# Varying a nanobody against a bacterial nucleotidyltransferase domain protein

The target was a polymerase beta nucleotidyltransferase domain-containing protein from the bacterial candidate phyla.

Target sequence: MSKADVKKIVKKYAKNLHKSDFPFSAIYLFGSHVTGKARKWSDIDVAVISNKLKGNKEKNILRLWQLRRDIDTRIEPLGFTVREFQNDEDPMVYEIRKTGIRIM

Starting nanobody, numbered sequentially along the chain: EVQLVESGGGLVQPGGSLRLSCAASGFLFFVYYMYWVRQAPGKGLEWVSEIKPFDGGTKYADSVEGRFTISRDNAKNTLYLQMNSLRPEDTAVYYCAKDKRSRRARTLEDLSRGQGTLVTVSS

Here is the predicted structure of the unmutated complex.
Amino acid sequence: MSKADVKKIVKKYAKNLHKSDFPFSAIYLFGSHVTGKARKWSDIDVAVISNKLKGNKEKNILRLWQLRRDIDTRIEPLGFTVREFQNDEDPMVYEIRKTGIRIM
Amino acid sequence: EVQLVESGGGLVQPGGSLRLSCAASGFLFFVYYMYWVRQAPGKGLEWVSEIKPFDGGTKYADSVEGRFTISRDNAKNTLYLQMNSLRPEDTAVYYCAKDKRSRRARTLEDLSRGQGTLVTVSS
């Protein structure tokens, strides 16, 4: 599966979030599909930057996982508030900012 | 305060089975990726298995795939490792783990782990 195909899947996921009243500030693709190390069954690592995660964090994280189901079950959503995504001391945030591709 | 308490280790013969448990508290367990890692005598820490939140699935190190099964009970905040067809090389202290800061770990160094439970596979 090409990087272009993966980007298309992530764009569909982002549109589904928007359609489902899940606001976001940004969507990033990261992980093996960006670094070129992806295998056939590799996860599609997606960072969702959204202040909706400030409240009802449990329910909103569940919602991110639910909304991938009709798009592609390889999508692994990882949610961050805007403030969380500004924290360069978080190794995951640092990696996404350094190597990720902003899709939305 | 995050607490991870492993149990269920012991002495077992090659080919035997054990079920490890990890009681978790102090964090929102069901949204976290959870891990089993192990440390054999005189060796470094080794990743064993990962379980994702919700319906995300599981991953295993090649050395244990097909023999070990990670599972979770989100209602009881408990992580499990079913170990079958045990071999002498599975002898190690086994640790339940999660990332210190994030819901998903990037490296072994990012893990917060419990005290561990010793598994000895020997005749």

Every structure and binding effect described here was predicted by computation, and none was measured.

Variant 1. The replacement V31A shortened a valine in the nanobody's CDR1 loop that rested against the target's Ile61. Predicted affinity fell sharply, and the starting design remained the parent sequence. No reliable bound structure emerged, so the alanine's contacts were unknown. In the starting arrangement, the valine's methyl groups may have helped seat the loop on the target helix.

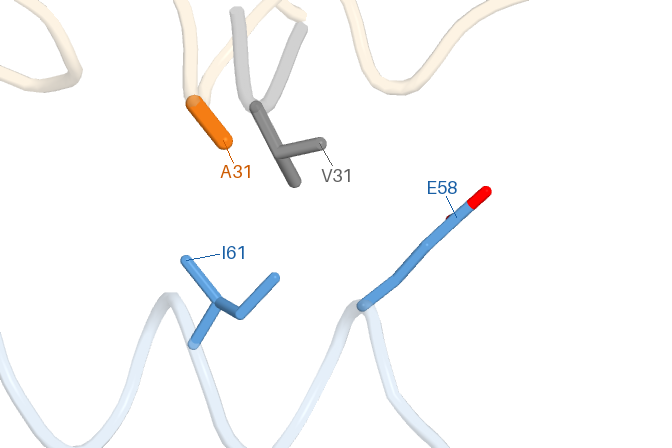
V31A beside target Glu58 and Ile61, with the old side chain in gray, the new one in orange and target residues in blue. Here and below, any dashes link polar atoms that lie close in one sampled model; the text goes by what most predictions agree on, which may be fewer bonds.

Variant 2. In CDR2, F54H replaced a phenylalanine that lay across target Ile61, Leu62 and Trp65. The predicted effect was strongly negative, and the nanobody could not be placed with confidence. Histidine kept a ring but was smaller and more polar, probably a poor match for three hydrophobic neighbors.

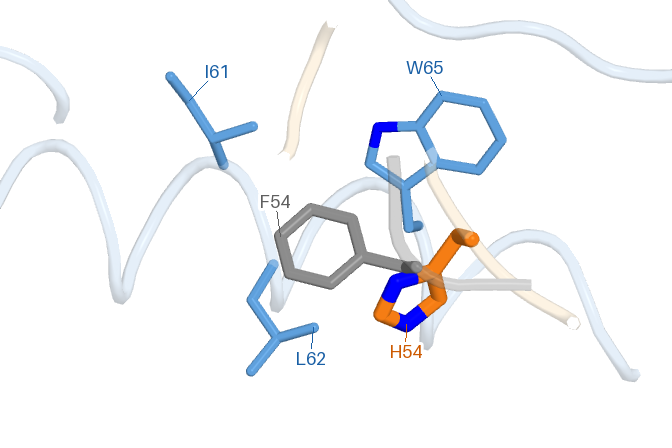
F54H with target Ile61, Leu62 and Trp65.

Variant 3. D110T removed a negative charge from CDR3, where the aspartate only grazed target Pro91. This variant ranked far worse than the parent sequence and had no dependable binding geometry. So slight a contact did not explain the loss.

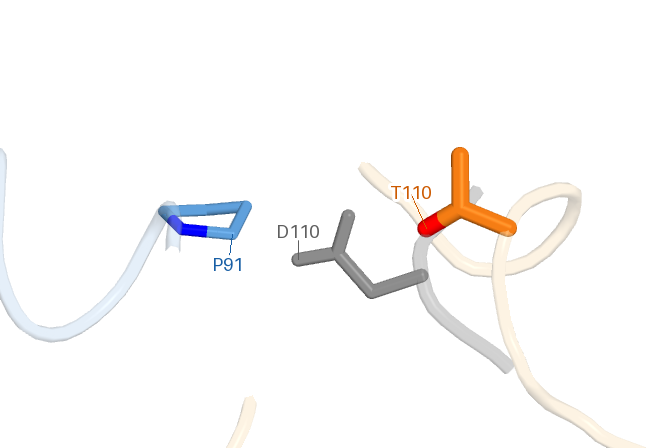
D110T near target Pro91, with the variant overlaid on the parent's pose.

Variant 4. V31A+A105F trimmed the valine that touched target Ile61 and enlarged a CDR3 alanine that brushed target Met92. Computed binding went down steeply. The modelled complex was too uncertain to show new contacts. Because V31A alone had already caused a large drop, the phenylalanine's own effect could not be judged.

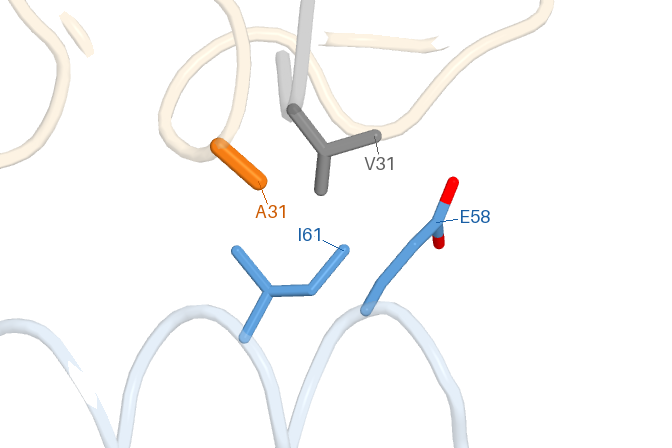
The V31A replacement of this pair, with target Glu58 and Ile61.

Variant 5. F54L+E109D changed the ring lying on target Ile61, Leu62 and Trp65, along with a CDR3 glutamate that had no lasting target contact. The pair was predicted to diminish binding greatly, and its placement on the target was unresolved. Leucine may have filled the patch less well in the starting arrangement, but the shorter acid at position 109 could also have contributed.

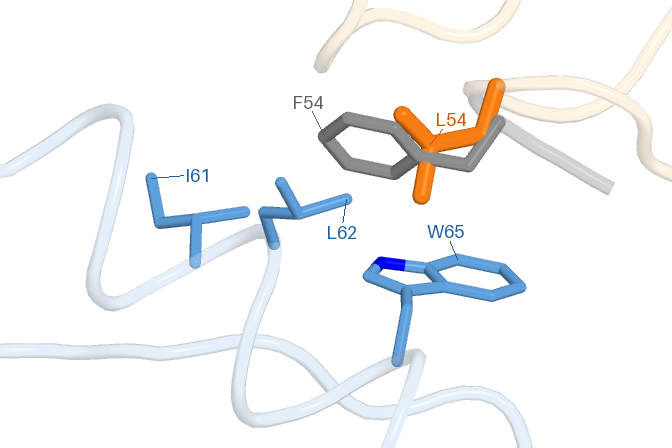
F54L with target Ile61, Leu62 and Trp65.

Variant 6. K59H replaced a CDR2 lysine that formed a salt bridge with target Asp43. Predicted affinity fell a long way, again without a trustworthy structure, and the parent sequence stayed unchanged. Histidine is shorter than lysine and mostly uncharged at neutral pH, so it probably could not sustain that bridge.

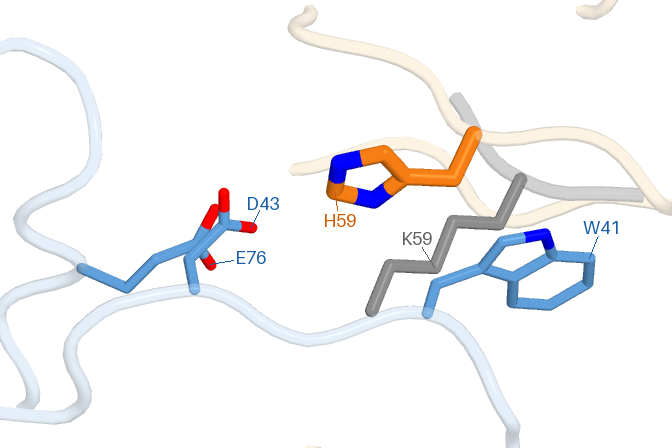
K59H with target Trp41, Asp43 and Glu76.

Variant 7. F30E put an acid in place of a CDR1 phenylalanine that leaned on target Glu58. Computed binding went up, and this variant became the parent sequence. The nanobody shifted on the target. Its Glu30 and Val31 now lay against target Leu62, while its Tyr32 and the backbone of its Leu28 gained hydrogen bonds to target Glu58. In CDR3, Arg103 moved away from the like charge of target Lys57 but lost a hydrogen bond to the backbone of target Gly79, and Arg104 lost its salt bridge with target Asp45. The glutamate formed no salt bridge with the target, so the benefit likely came from the overall repositioning.

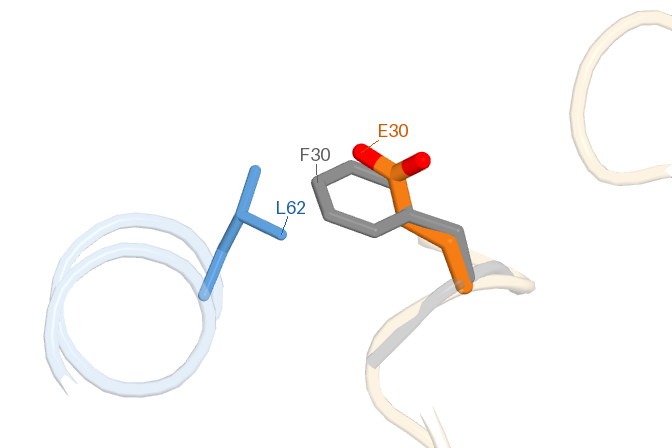
F30E beside target Leu62, with the previous binder overlaid on the new pose.

Variant 8. V31A+F54L reduced two side chains. In the new parent, Val31 touched target Glu58, Ile61 and Leu62, and Phe54 touched target Leu62, Trp65 and Gln66. Predicted affinity rose sharply, and both replacements were carried forward. Ala31 only skimmed the valine's partners, whereas Leu54 kept all those of the ring. The nanobody's Lys52 left target Glu76 and settled against Trp65, and its Asp55 lost a salt bridge with target Arg68. Both replacements had appeared in variants that ranked far worse before F30E. Smaller side chains may have suited the shifted pose, or may have worked only as a pair, and neither could be credited alone.

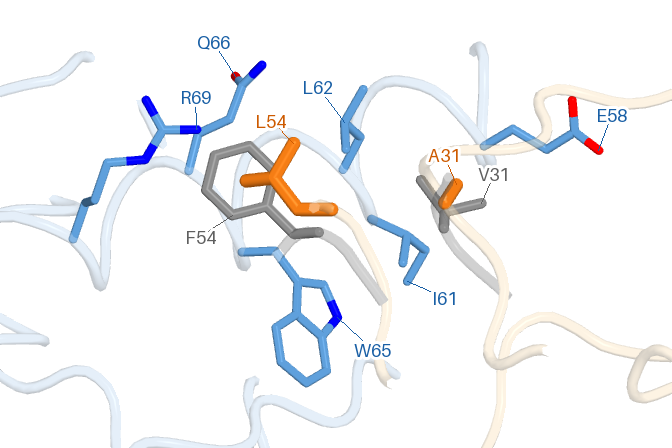
V31A+F54L with target Glu58, Ile61, Leu62, Trp65, Gln66 and Arg69.

Variant 9. R103Y exchanged a CDR3 arginine that lay against target Leu78 and formed a salt bridge with target Asp90. The variant ranked worse and was set aside. The tyrosine instead contacted target Lys57, Glu58 and Ile61, and the nanobody's Lys52 recovered its bridge to target Glu76. These gains apparently did not repay the loss of the arginine's charge pairing and packing.

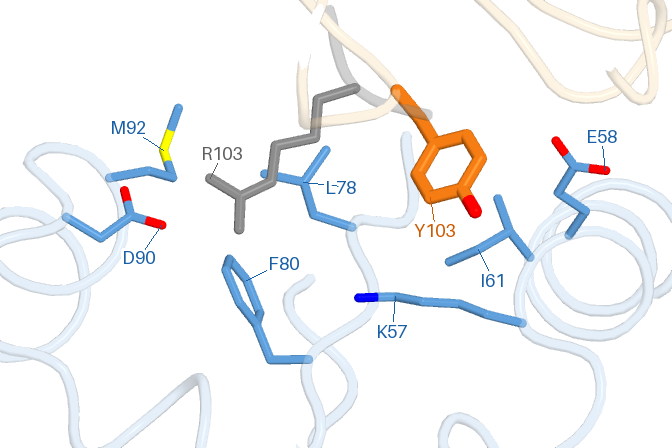
R103Y among target Lys57, Glu58, Ile61, Leu78, Phe80, Asp90 and Met92.

Variant 10. L28V+Y33L altered two CDR1 residues. Leu28 touched target Glu58, Lys59 and Leu62 and made a backbone hydrogen bond to Glu58. Tyr33 sat against target Trp65 and Glu76 and hydrogen-bonded to the latter. The predicted effect was large and negative. Val28 kept only its packing against Glu58, and Leu33 only that against Trp65. Elsewhere, the nanobody's Glu50 came close to the like-charged target Glu76, although its Arg104 gained a salt bridge with target Asp45 and its Arg106 a hydrogen bond to the backbone of target Pro91. The thinner CDR1 contacts probably drove the decline, with each replacement's share unknown.

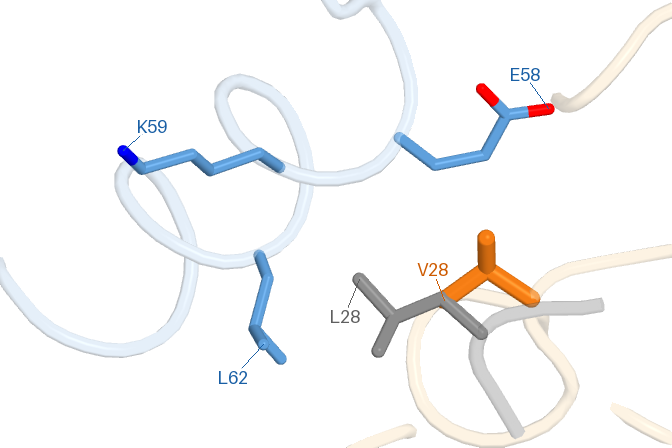
L28V with target Glu58, Lys59 and Leu62.

Variant 11. R104Y replaced a CDR3 arginine that formed salt bridges with target Asp43 and Glu76. Computed binding stayed about level, and the parent sequence was retained. The tyrosine rested on target Glu76, Leu78 and Met92, while the nanobody's Lys52 and Arg103 picked up contacts with Glu76 and Met92, respectively. Added packing seemed to offset the lost charge pairs.

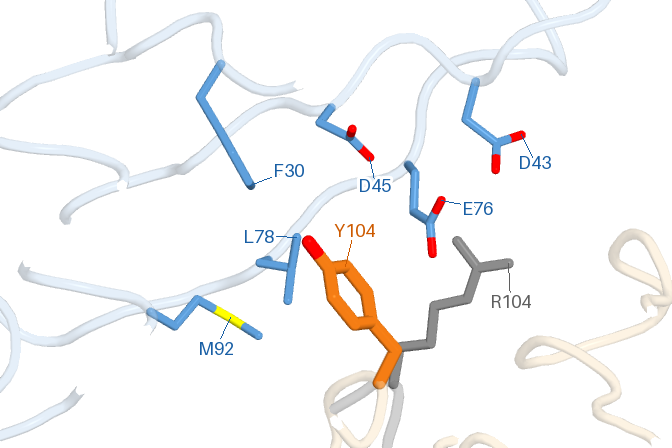
R104Y with the target's Phe30, Asp43, Asp45, Glu76, Leu78 and Met92.

Variant 12. S102L enlarged a CDR3 serine that scarcely reached target Ile61. It was predicted to boost binding and joined the parent sequence. The leucine fitted against target Lys57, Glu58 and Ile61. It likely helped by covering the isoleucine and the nonpolar stems of the two charged residues. Tyr103 had reached the same patch in variant 9, but Leu102 did so without sacrificing Arg103.

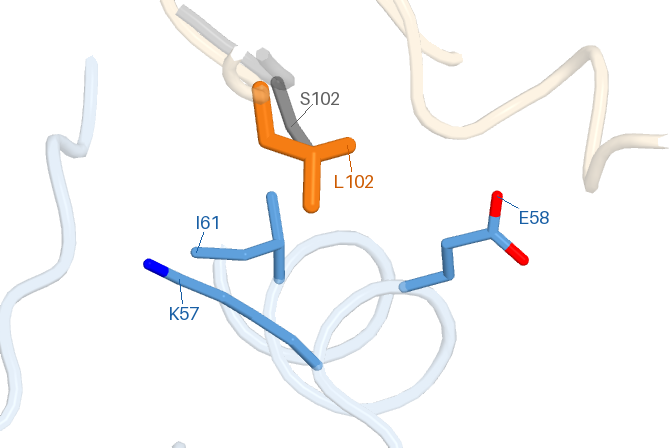
S102L with target Lys57, Glu58 and Ile61.

Variant 13. P53Y substituted a large aromatic residue for a CDR2 proline that sat on target Trp65. Predicted affinity fell far below that of the parent sequence. Tyr53 touched target Leu62 and Trp65, but the neighboring Leu54 lost both contacts, and the nanobody's Leu28 also lost Leu62. The tyrosine probably crowded out these leucines, and removing proline's backbone constraint may have changed the loop's shape.

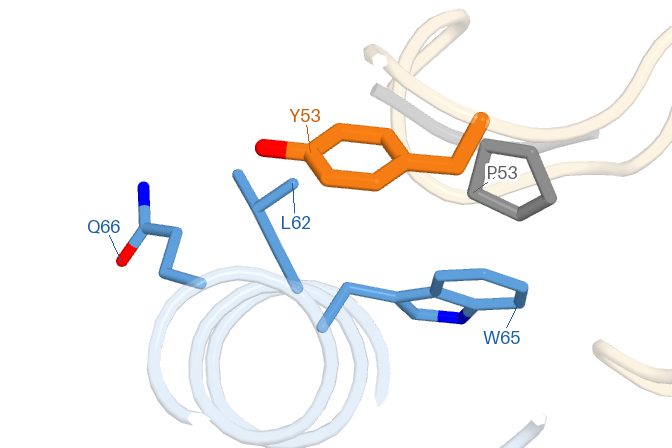
P53Y with target Leu62, Trp65 and Gln66.

Variant 14. R101Y changed a CDR3 arginine that formed a salt bridge with target Asp90. The predicted effect was roughly neutral, and the replacement was not kept. Tyr101 made no persistent contact with the target. The bridge may have been dispensable because the nanobody's Arg103 also paired with Asp90.

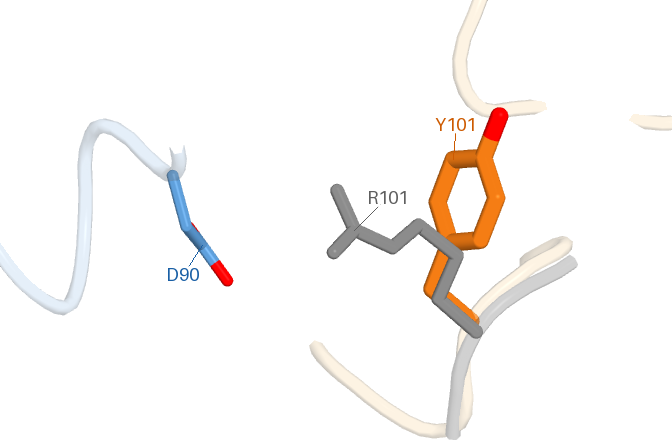
R101Y with target Asp90.

Variant 15. F27L replaced a CDR1 phenylalanine in marginal contact with target Glu58. The variant ranked about the same, leaving the parent sequence in place. Leucine touched Glu58 just as lightly, suggesting that the interface depended little on a ring at this position.

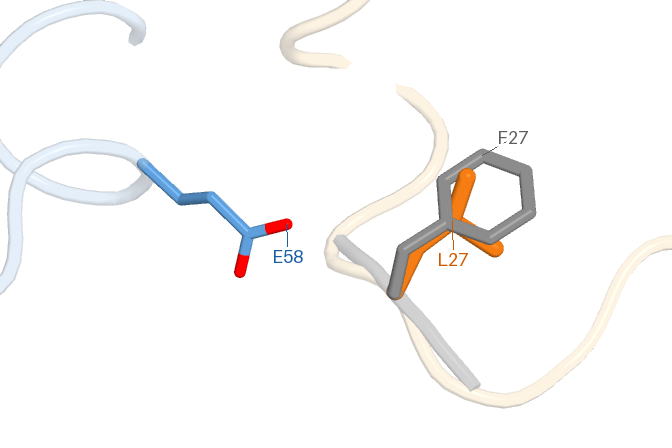
F27L with target Glu58.

Variant 16. Y33L+L54N changed the tyrosine that touched target Trp65 and hydrogen-bonded to Glu76, together with the leucine lying on target Leu62, Trp65 and Gln66. Computed binding went down, and neither replacement was kept. Leu33 hardly reached Trp65 or Glu76. Asn54 held on to Trp65 and Gln66 and added a backbone hydrogen bond to target Arg68, but both it and the nanobody's Leu28 lost contact with Leu62. The missing tyrosine hydrogen bond and the reduced hydrophobic cover were both plausible causes, which this variant could not separate.

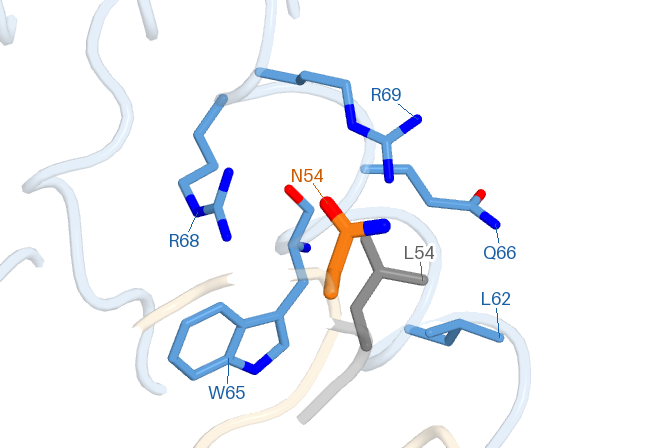
L54N with target Leu62, Trp65, Gln66, Arg68 and Arg69.

The best design overall was variant 12, which carried F30E+V31A+F54L+S102L and ranked far better than the start in predicted binding.

Final sequence: EVQLVESGGGLVQPGGSLRLSCAASGFLFEAYYMYWVRQAPGKGLEWVSEIKPLDGGTKYADSVEGRFTISRDNAKNTLYLQMNSLRPEDTAVYYCAKDKRLRRARTLEDLSRGQGTLVTVSS

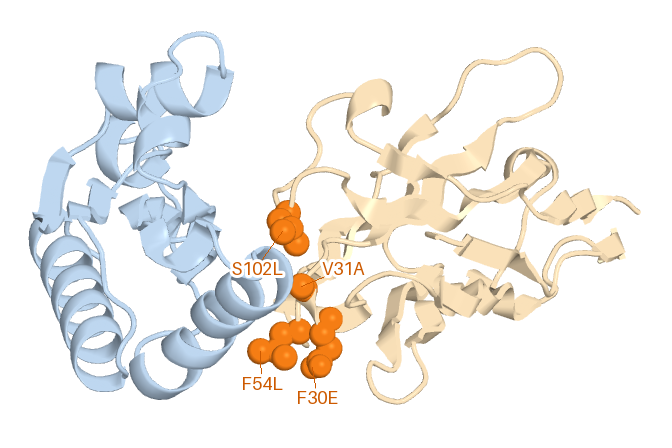
The final complex, with the target in pale blue, the nanobody in pale orange and the side chains that differ from the start as orange spheres.

Taken together, the predictions favored a binder that covered the target's helical face from Lys57 to Gln66 with moderately sized nonpolar side chains: leucines at nanobody positions 28, 54 and 102, and Pro53 against target Trp65. They preferred glutamate to phenylalanine at position 30, and favored Ala31 with Leu54 once that glutamate was present. Hydrogen bonds completed this part of the interface, from the nanobody's Tyr32 and Leu28 backbone to target Glu58, and from its Tyr33 to target Glu76.

For the target's acidic residues, the predictions favored positive partners. In the final design, the nanobody's Lys52 and Arg104 paired with Asp43, Arg104 also with Glu76, Arg101 and Arg103 with Asp90, and Arg106 with Glu95. Of the arginines varied, only Arg103 was preferred over tyrosine. The predictions argued against a bulky ring at nanobody position 53 and, less cleanly, against polar residues at 54 or leucine at 33. In the starting design, they also disfavored histidine in place of Lys59 and threonine in place of Asp110. Added packing appeared most useful where it left existing contacts intact.